# A minibinder against a STAS domain-containing protein

The binder covers a surface of the target where a loop near the N-terminus, neighbouring helices and a glycine-rich turn present hydrophobic side chains among polar and charged ones. The target is a STAS domain-containing protein from Alphaproteobacteria, and the binder is a helical miniprotein of 94 residues.

Target sequence: MAFSGPATIPHVADAWTRLSAAIAGGGDLIVDVSEISGADLSFVQLLESARASCARQGGTVRLAQPAEGALRDVLERGGFLDGADAERLQFWTHAGVAQ

Starting binder: MKKEKEKKQLLKSVLIFLKFIIEVYPMMLEKQRKGYKKEIIKTAKEIVEINPDQGDLMKELIEIAKSSSFEEFEDAIEEFIKKLEKKIEELLKN

Modelled complex:
Amino acid sequence: MAFSGPATIPHVADAWTRLSAAIAGGGDLIVDVSEISGADLSFVQLLESARASCARQGGTVRLAQPAEGALRDVLERGGFLDGADAERLQFWTHAGVAQ
Amino acid sequence: MKKEKEKKQLLKSVLIFLKFIIEVYPMMLEKQRKGYKKEIIKTAKEIVEINPDQGDLMKELIEIAKSSSFEEFEDAIEEFIKKLEKKIEELLKN
Repeated sequence: MAFSGPATIPHVADAWTRLSAAIAGGGDLIVDVSEISGADLSFVQLLESARASCARQGGTVRLAQPAEGALRDVLERGGFLDGADAERLQFWTHAGVAQ
Repeated sequence: MKKEKEKKQLLKSVLIFLKFIIEVYPMMLEKQRKGYKKEIIKTAKEIVEINPDQGDLMKELIEIAKSSSFEEFEDAIEEFIKKLEKKIEELLKN
């Protein structure tokens, strides 16, 4: 599934509705963020919650590409990358090949 | 009419944002939480820019992020979520 335009707080409710439906469908989910024009903490949280929800249901969620630009900036400022476990680093940055 | 729909949508998004704090915050290391709270404050300021009517609520959220200890932060956010849920329920009863 793909997101485009502002990935920011006014759009989070709609984004979560889409993600929740895809997670409930089960299986593996690939999220494409290449076309977003901006990001804030709300979108980072949204994807972190989606990771947790997928794991509870036995599925997976992945980014089609590593986080870049505004999304990467939020991750760095918000403390999501420094000292993070391997799964979080792999999800957001594609760093390492842990699984 | 469009503004009213946008205001309701923003409040729903804010509620979801706060509920995600409860899920995400415990999963972060103590050293990471300072940056996380700073990003919460930035988001609260963005909410005010989008809809100034939320100014009083966002001042509360900013004070929670600035002044709460680690243990107090989760409880304060949970209490704040209850206030917002009540406000949203009142708006949806129209």

All structures and binding effects here come from prediction, not measurement. Each candidate modifies the running best, initially the starting binder. Target residues are labelled as such; all others are the binder's.

Candidate 1. The substitutions are Y36→F, E46→D and S67→A. In helix 2, Y36 lies against target L41, Q45 and F80, hydrogen-bonding to that glutamine, and E46 is near target D40; S67 is outside the interface. Together, the substitutions give a predicted affinity that is severely compromised. F36 keeps the packing but loses the side-chain hydrogen bond, while M28 and I40 lose their contacts. The missing hydroxyl may contribute, though it is not tested alone.

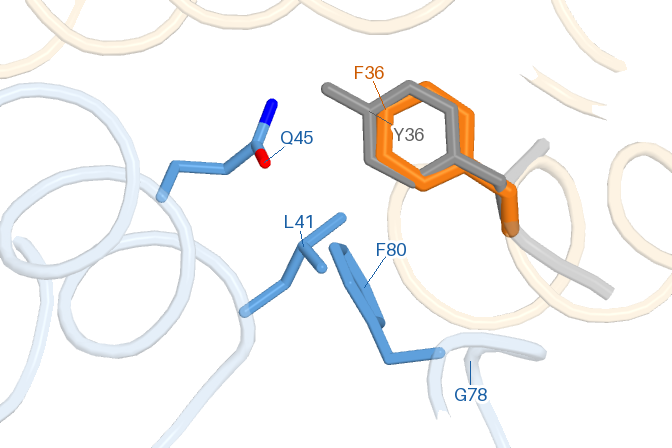
Y36→F beside target L41, Q45, G78 and F80, with the old side chain gray, the new one orange and target residues blue. These views use one predicted model apiece and draw its polar contacts as dashes; the text counts only contacts that most of the models share.

Candidate 2. Next come S13→N, F20→L and G35→K. In helix 1, S13 hydrogen-bonds to the backbone of target I9 and A13, and F20 covers target W16, Q45, L46 and S49; G35 only grazes the target. With these present, the binder's hold is predicted to tighten. N13 bonds to the backbone of target I9 and P10, L20 covers a smaller patch, and K35 lies along target G78 and G79, forming a salt bridge with target D82. The longer reach of N13 or K35 could explain the gain. All three enter the running best.

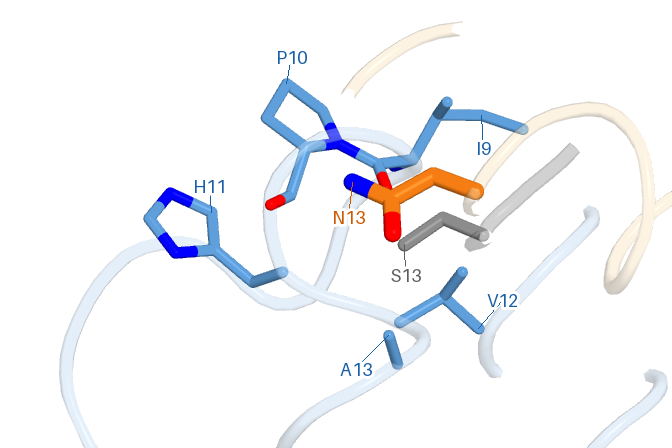
S13→N beside target I9, P10, H11, V12 and A13.

Candidate 3. I21→G and Y36→A shrink a residue that skims target Q45 and the ring resting on target L41, Q45 and F80. For this pair, computed binding is far lower. A36 scarcely reaches target L41, probably leaving a hollow, and glycine may also destabilize helix 1.

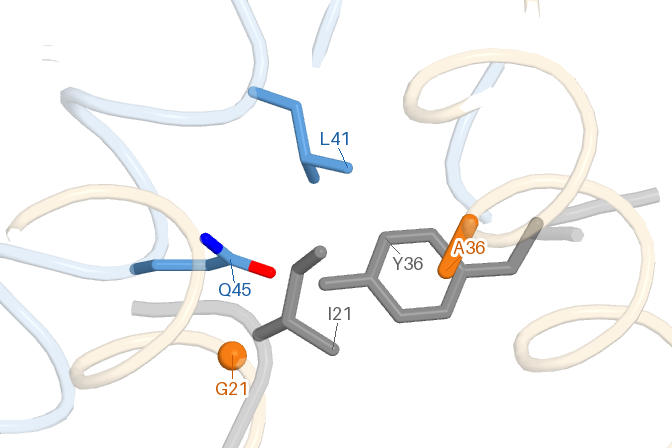
Y36→A and I21→G near target L41 and Q45, with the old binder laid onto the new pose.

Candidate 4. M27→F replaces a methionine touching target E48, and E46→L removes a negative charge near target D40. The resulting affinity is predicted to be greatly compromised. F27 merely brushes target R88, L46 has no lasting partner, and packing on target D82 is lost. A rigid ring may fit this spot less well than flexible methionine.

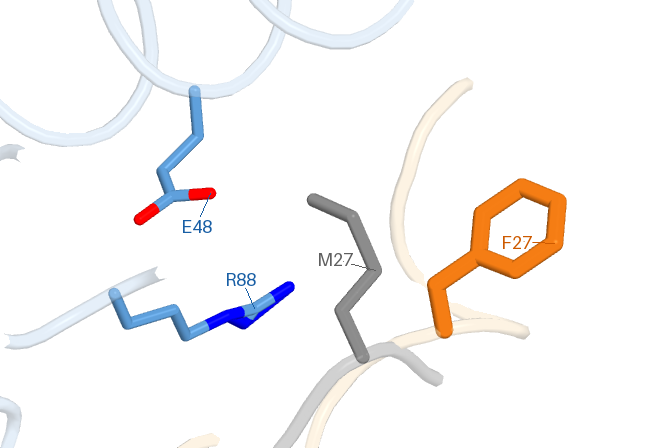
M27→F with target E48 and R88.

Candidate 5. Y36→A removes the ring from target L41, Q45 and F80, while K83→Q changes a non-contacting residue in helix 4. With both present, the modelled hold loosens sharply. No reliable bound arrangement emerges, and the tyrosine, being at the interface, is the likelier cause.

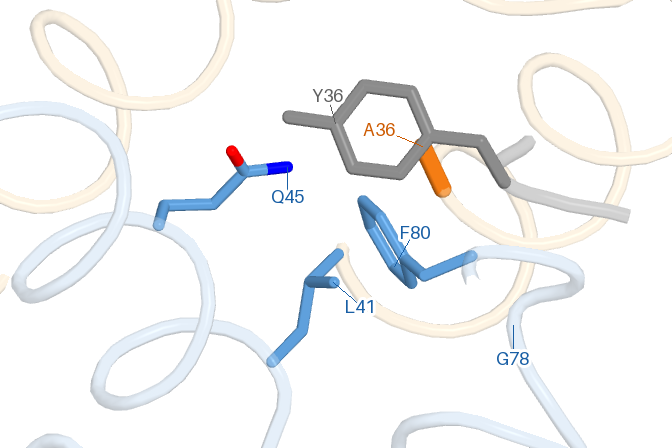
Y36→A with target L41, Q45, G78 and F80.

Candidate 6. N13→S and K35→G revert the residues engaging target I9, P10 and D82, and Y36→F alters the ring beside target Q45. For this set, predicted binding is lower. S13 resumes its original backbone bonds, F36 keeps the ring's packing, and the salt bridge to target D82 disappears. This suggests that N13 or K35 is useful, although the missing hydroxyl could share the blame.

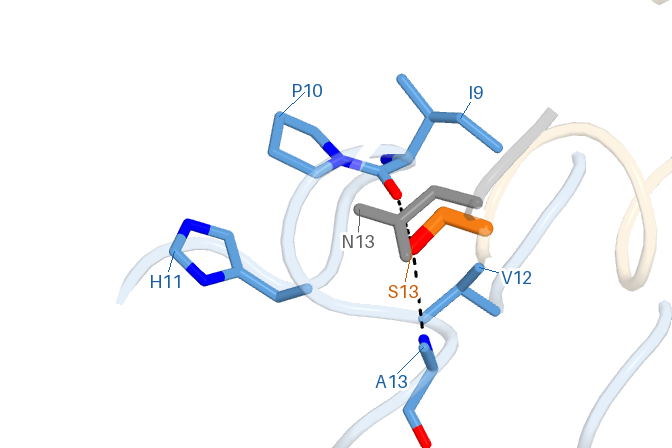
N13→S beside target I9, P10, H11, V12 and A13.

Candidate 7. N13→G, F17→P and E23→Y all fall in helix 1. N13 holds the target's N-terminal loop, F17 nestles among target I9, L41, S42 and Q45, and E23 hydrogen-bonds to target S49. These substitutions leave the expected affinity badly compromised. The binder cannot be placed with confidence; proline and glycine plausibly disrupt the helix as well as removing contacts.

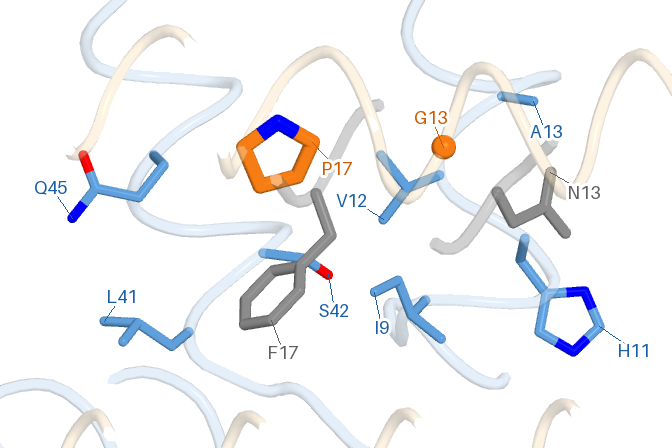
F17→P and N13→G with target I9, V12, A13, L41, S42 and Q45.

Candidate 8. E4→K reverses a charge early in helix 1, and N51→D adds one in a loop; neither original residue steadily touches the target. Provided both are present, the predicted hold tightens. The new residues make no steady contact either, and N13 stops packing against target P10, so the contacts do not explain the gain. Both join the running best.

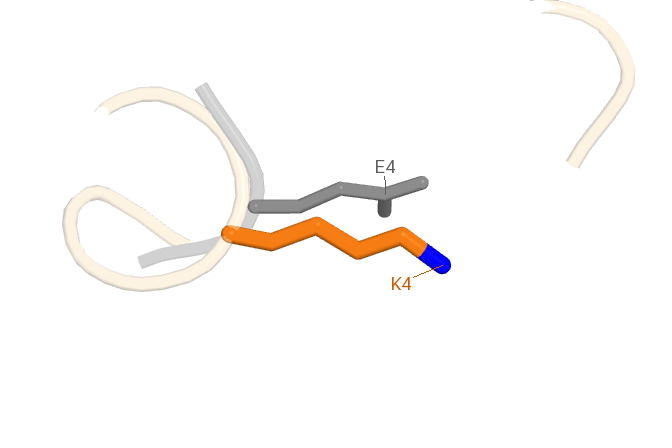
E4→K, with no target residue close enough to draw.

Candidate 9. I16→V shortens a helix 1 residue lying on target V12 and A13, and Y36→A removes the ring beside target L41, Q45 and F80. Here, modelled binding is much lower. The binder shifts: V16 also meets target W16, but F17 leaves target Q45 and V24 leaves target F80. The tyrosine may therefore support its neighbours' packing too.

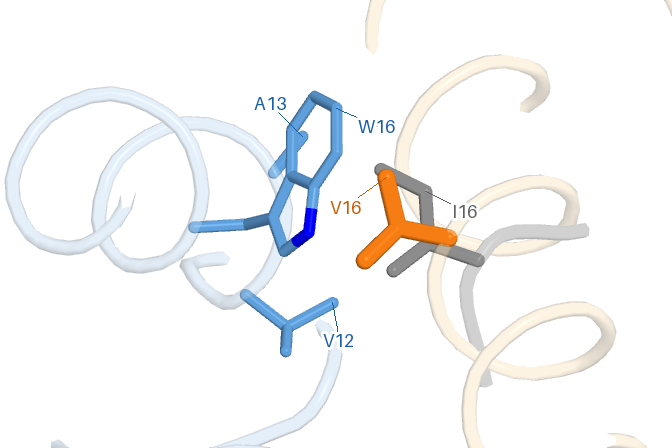
I16→V with target V12, A13 and W16.

Candidate 10. K35→N replaces the salt-bridge partner of target D82, and E46→P the glutamate near target D40. Introduced together, they compromise the computed affinity. N35 touches only target G78, and I50 parts from target P10. Either the lost charge pair or a proline within helix 2 could be responsible.

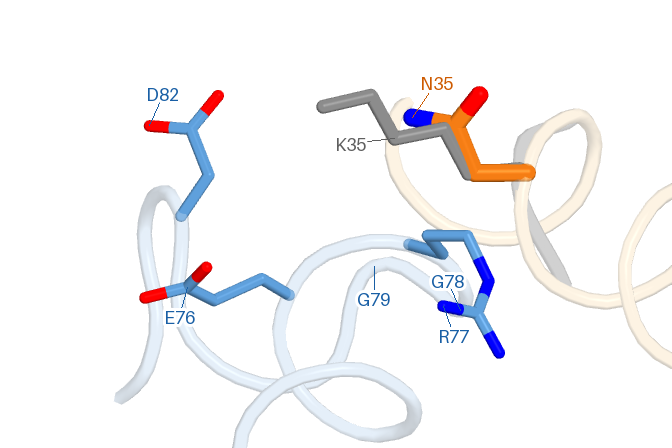
K35→N with target E76, R77, G78, G79 and D82.

Candidate 11. I16→V, I21→G and I40→M replace isoleucines that respectively rest on target V12 and A13, skim target Q45, and meet target L41. With these in place, the hold is expected to loosen. V16 keeps its partners, but M40 hardly reaches target L41. Poorer packing there, or a helix made more flexible by glycine, may account for the loss.

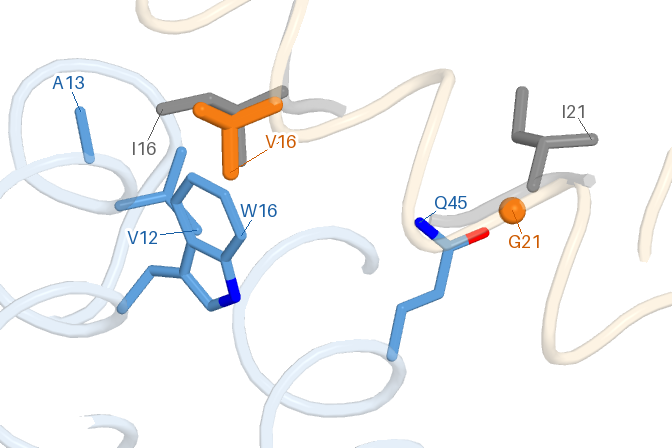
I16→V and I21→G with target V12, A13, W16 and Q45.

Candidate 12. V14→I, I16→V and E60→N alter a residue grazing target I9, the partner of target V12 and A13, and a non-contacting site in helix 3. For this trio, predicted binding is about steady. V16 preserves its packing, while I14 and N60 have no lasting contacts. Valine seems sufficient at position 16, but the running best stays unchanged.

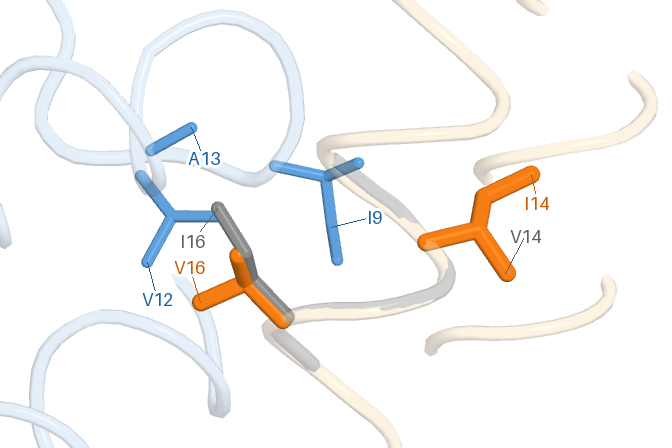
I16→V and V14→I with target I9, V12 and A13.

Candidate 13. I16→V, facing target V12 and A13, now accompanies N94→S at the binder's free C-terminus. The pair gives a modelled affinity that is roughly conserved. V16 additionally touches target W16, without evident benefit, and neither substitution is kept. This tolerance suggests that the other substitutions caused the losses in candidates 9 and 11.

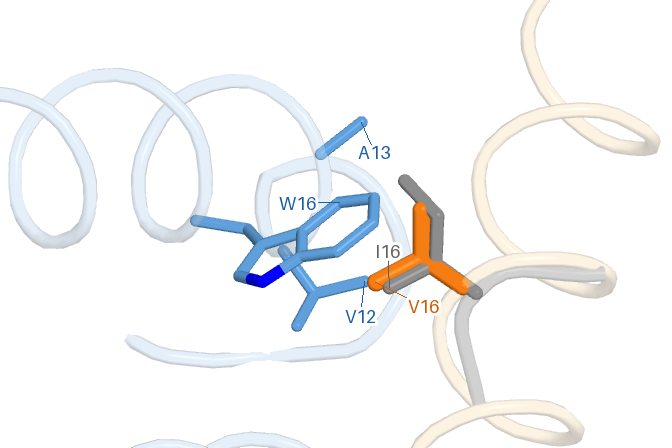
I16→V beside target V12, A13 and W16.

Candidate 14. I16→V, I21→G and Y36→A trim side chains facing target V12 and A13, target Q45, and the target L41/F80 patch. With all three, the predicted hold loosens greatly. V16 remains engaged, but A36 makes only glancing contact and V24 again leaves target F80. Candidate 11 shares the first two substitutions and suffers less, which points toward the lost ring.

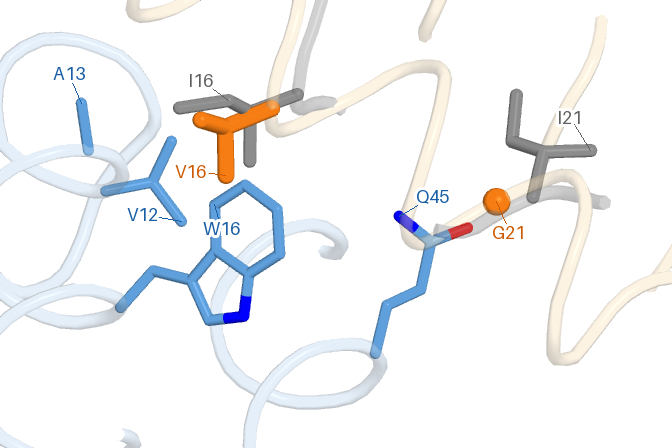
I16→V and I21→G beside target V12, A13, W16 and Q45.

Candidate 15. L20→I, V24→I and Y36→S change residues surrounding target Q45; L20 also touches target L46, and the others target F80. For this combination, computed binding is far lower. There is no trustworthy complex to inspect. Serine probably fails to fill the tyrosine's space, as alanine does, though the isoleucines may contribute.

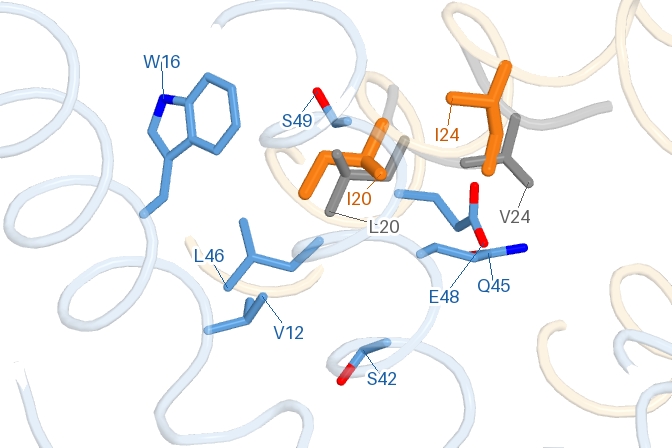
L20→I and V24→I with target V12, W16, S42, Q45, L46, E48 and S49.

Candidate 16. K31→R, I40→A and E46→G lie in helix 2, where K31 brushes target D82 and G83, I40 meets target L41, and E46 neighbours target D40. Together they compromise the predicted affinity. R31 remains peripheral, A40 scarcely reaches target L41, and G46 has no stable partner. As in candidate 11, weaker packing at position 40 and a helical glycine are both plausible causes.

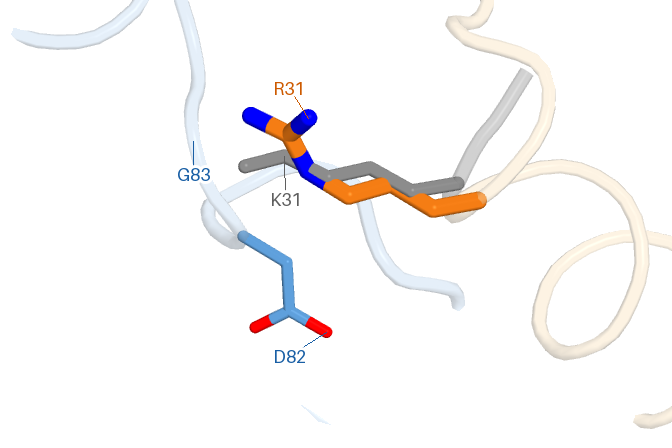
K31→R with target D82 and G83.

Candidate 17. The substitutions are N13→L, E39→N and I50→F. N13 bonds to the target's loop backbone, E39 forms a salt bridge with target R77, and I50 rests on target P10. Once they are introduced, the modelled hold slackens drastically. The binder's placement is uncertain. Leucine cannot make side-chain hydrogen bonds, asparagine lacks the charge and phenylalanine adds bulk, so any could matter.

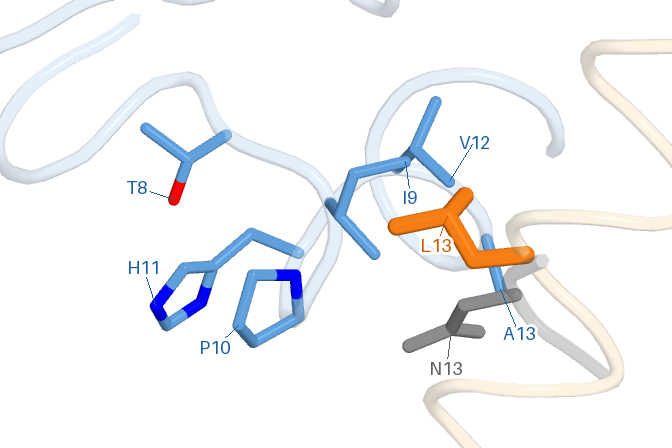
N13→L near target I9, P10, V12 and A13, with the variant laid onto the earlier design's pose.

Candidate 18. M28→P changes the loop residue touching target F80, and E39→D shortens the acid lying against target L41, V74, R77 and G78. For these two, expected binding is much lower. D39 keeps the salt bridge but loses target V74, and P28 makes no steady contact, with M27 meeting target F80 instead. Lost packing or a reshaped loop may be the cause.

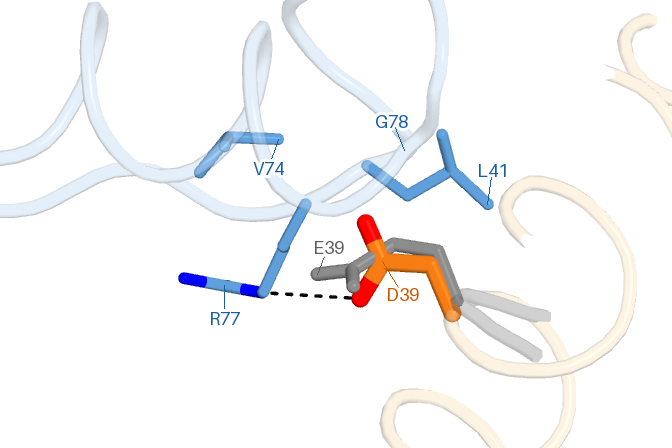
E39→D with target L41, V74, R77 and G78.

Candidate 19. N13→D and M28→K put charges at the residues contacting the target's N-terminal loop and target F80. They give a predicted affinity that is severely compromised. The binder shifts, D13 bonds to the backbone of target A13 instead of target I9 and P10, and K28 disengages. Aspartate's lack of an amide donor may matter, as may the loss of methionine's packing, shared with candidate 18.

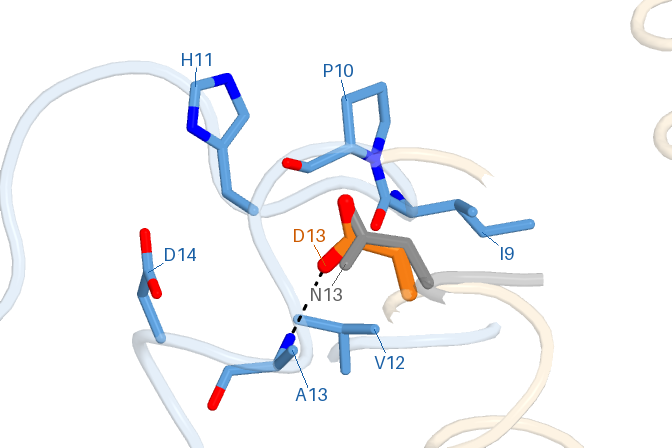
N13→D with target I9, P10, H11, V12, A13 and D14.

The best design overall is candidate 8, carrying E4→K, S13→N, F20→L, G35→K and N51→D. It is predicted to bind far better than the starting binder, with a confidently modelled interface.

Final binder: MKKKKEKKQLLKNVLIFLKLIIEVYPMMLEKQRKKYKKEIIKTAKEIVEIDPDQGDLMKELIEIAKSSSFEEFEDAIEEFIKKLEKKIEELLKN

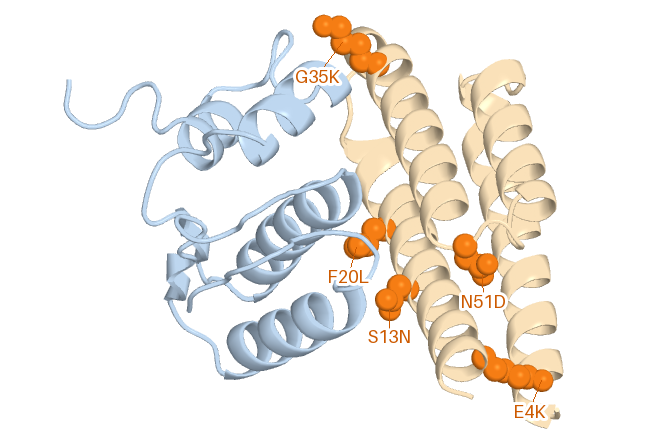
The final complex, with the target pale blue, the binder pale orange and side chains that differ from the start as orange spheres.

Against this target, the predictions favor a hydrophobic centre over target L41, Q45 and F80: aromatic F17 and Y36, supported by L20, V24, M28 and I40. The evidence is strongest for tyrosine at position 36, since every candidate replacing it fares worse, although none changes it alone. Position 16 accepts isoleucine or valine against target V12 and A13.

Around that centre, the favored design matches polar groups to the target: an amide at position 13 for the loop backbone, lysine at 35 for target D82, and glutamates at 23 and 39 for target S49 and R77. K4 and D51 help as a pair, for no visible reason. The predictions argue against small residues at 36, giving up hydrophobic contact at 28 or 40, and introducing glycine or proline into the binding helices, though each warning rests on substitutions made in combination.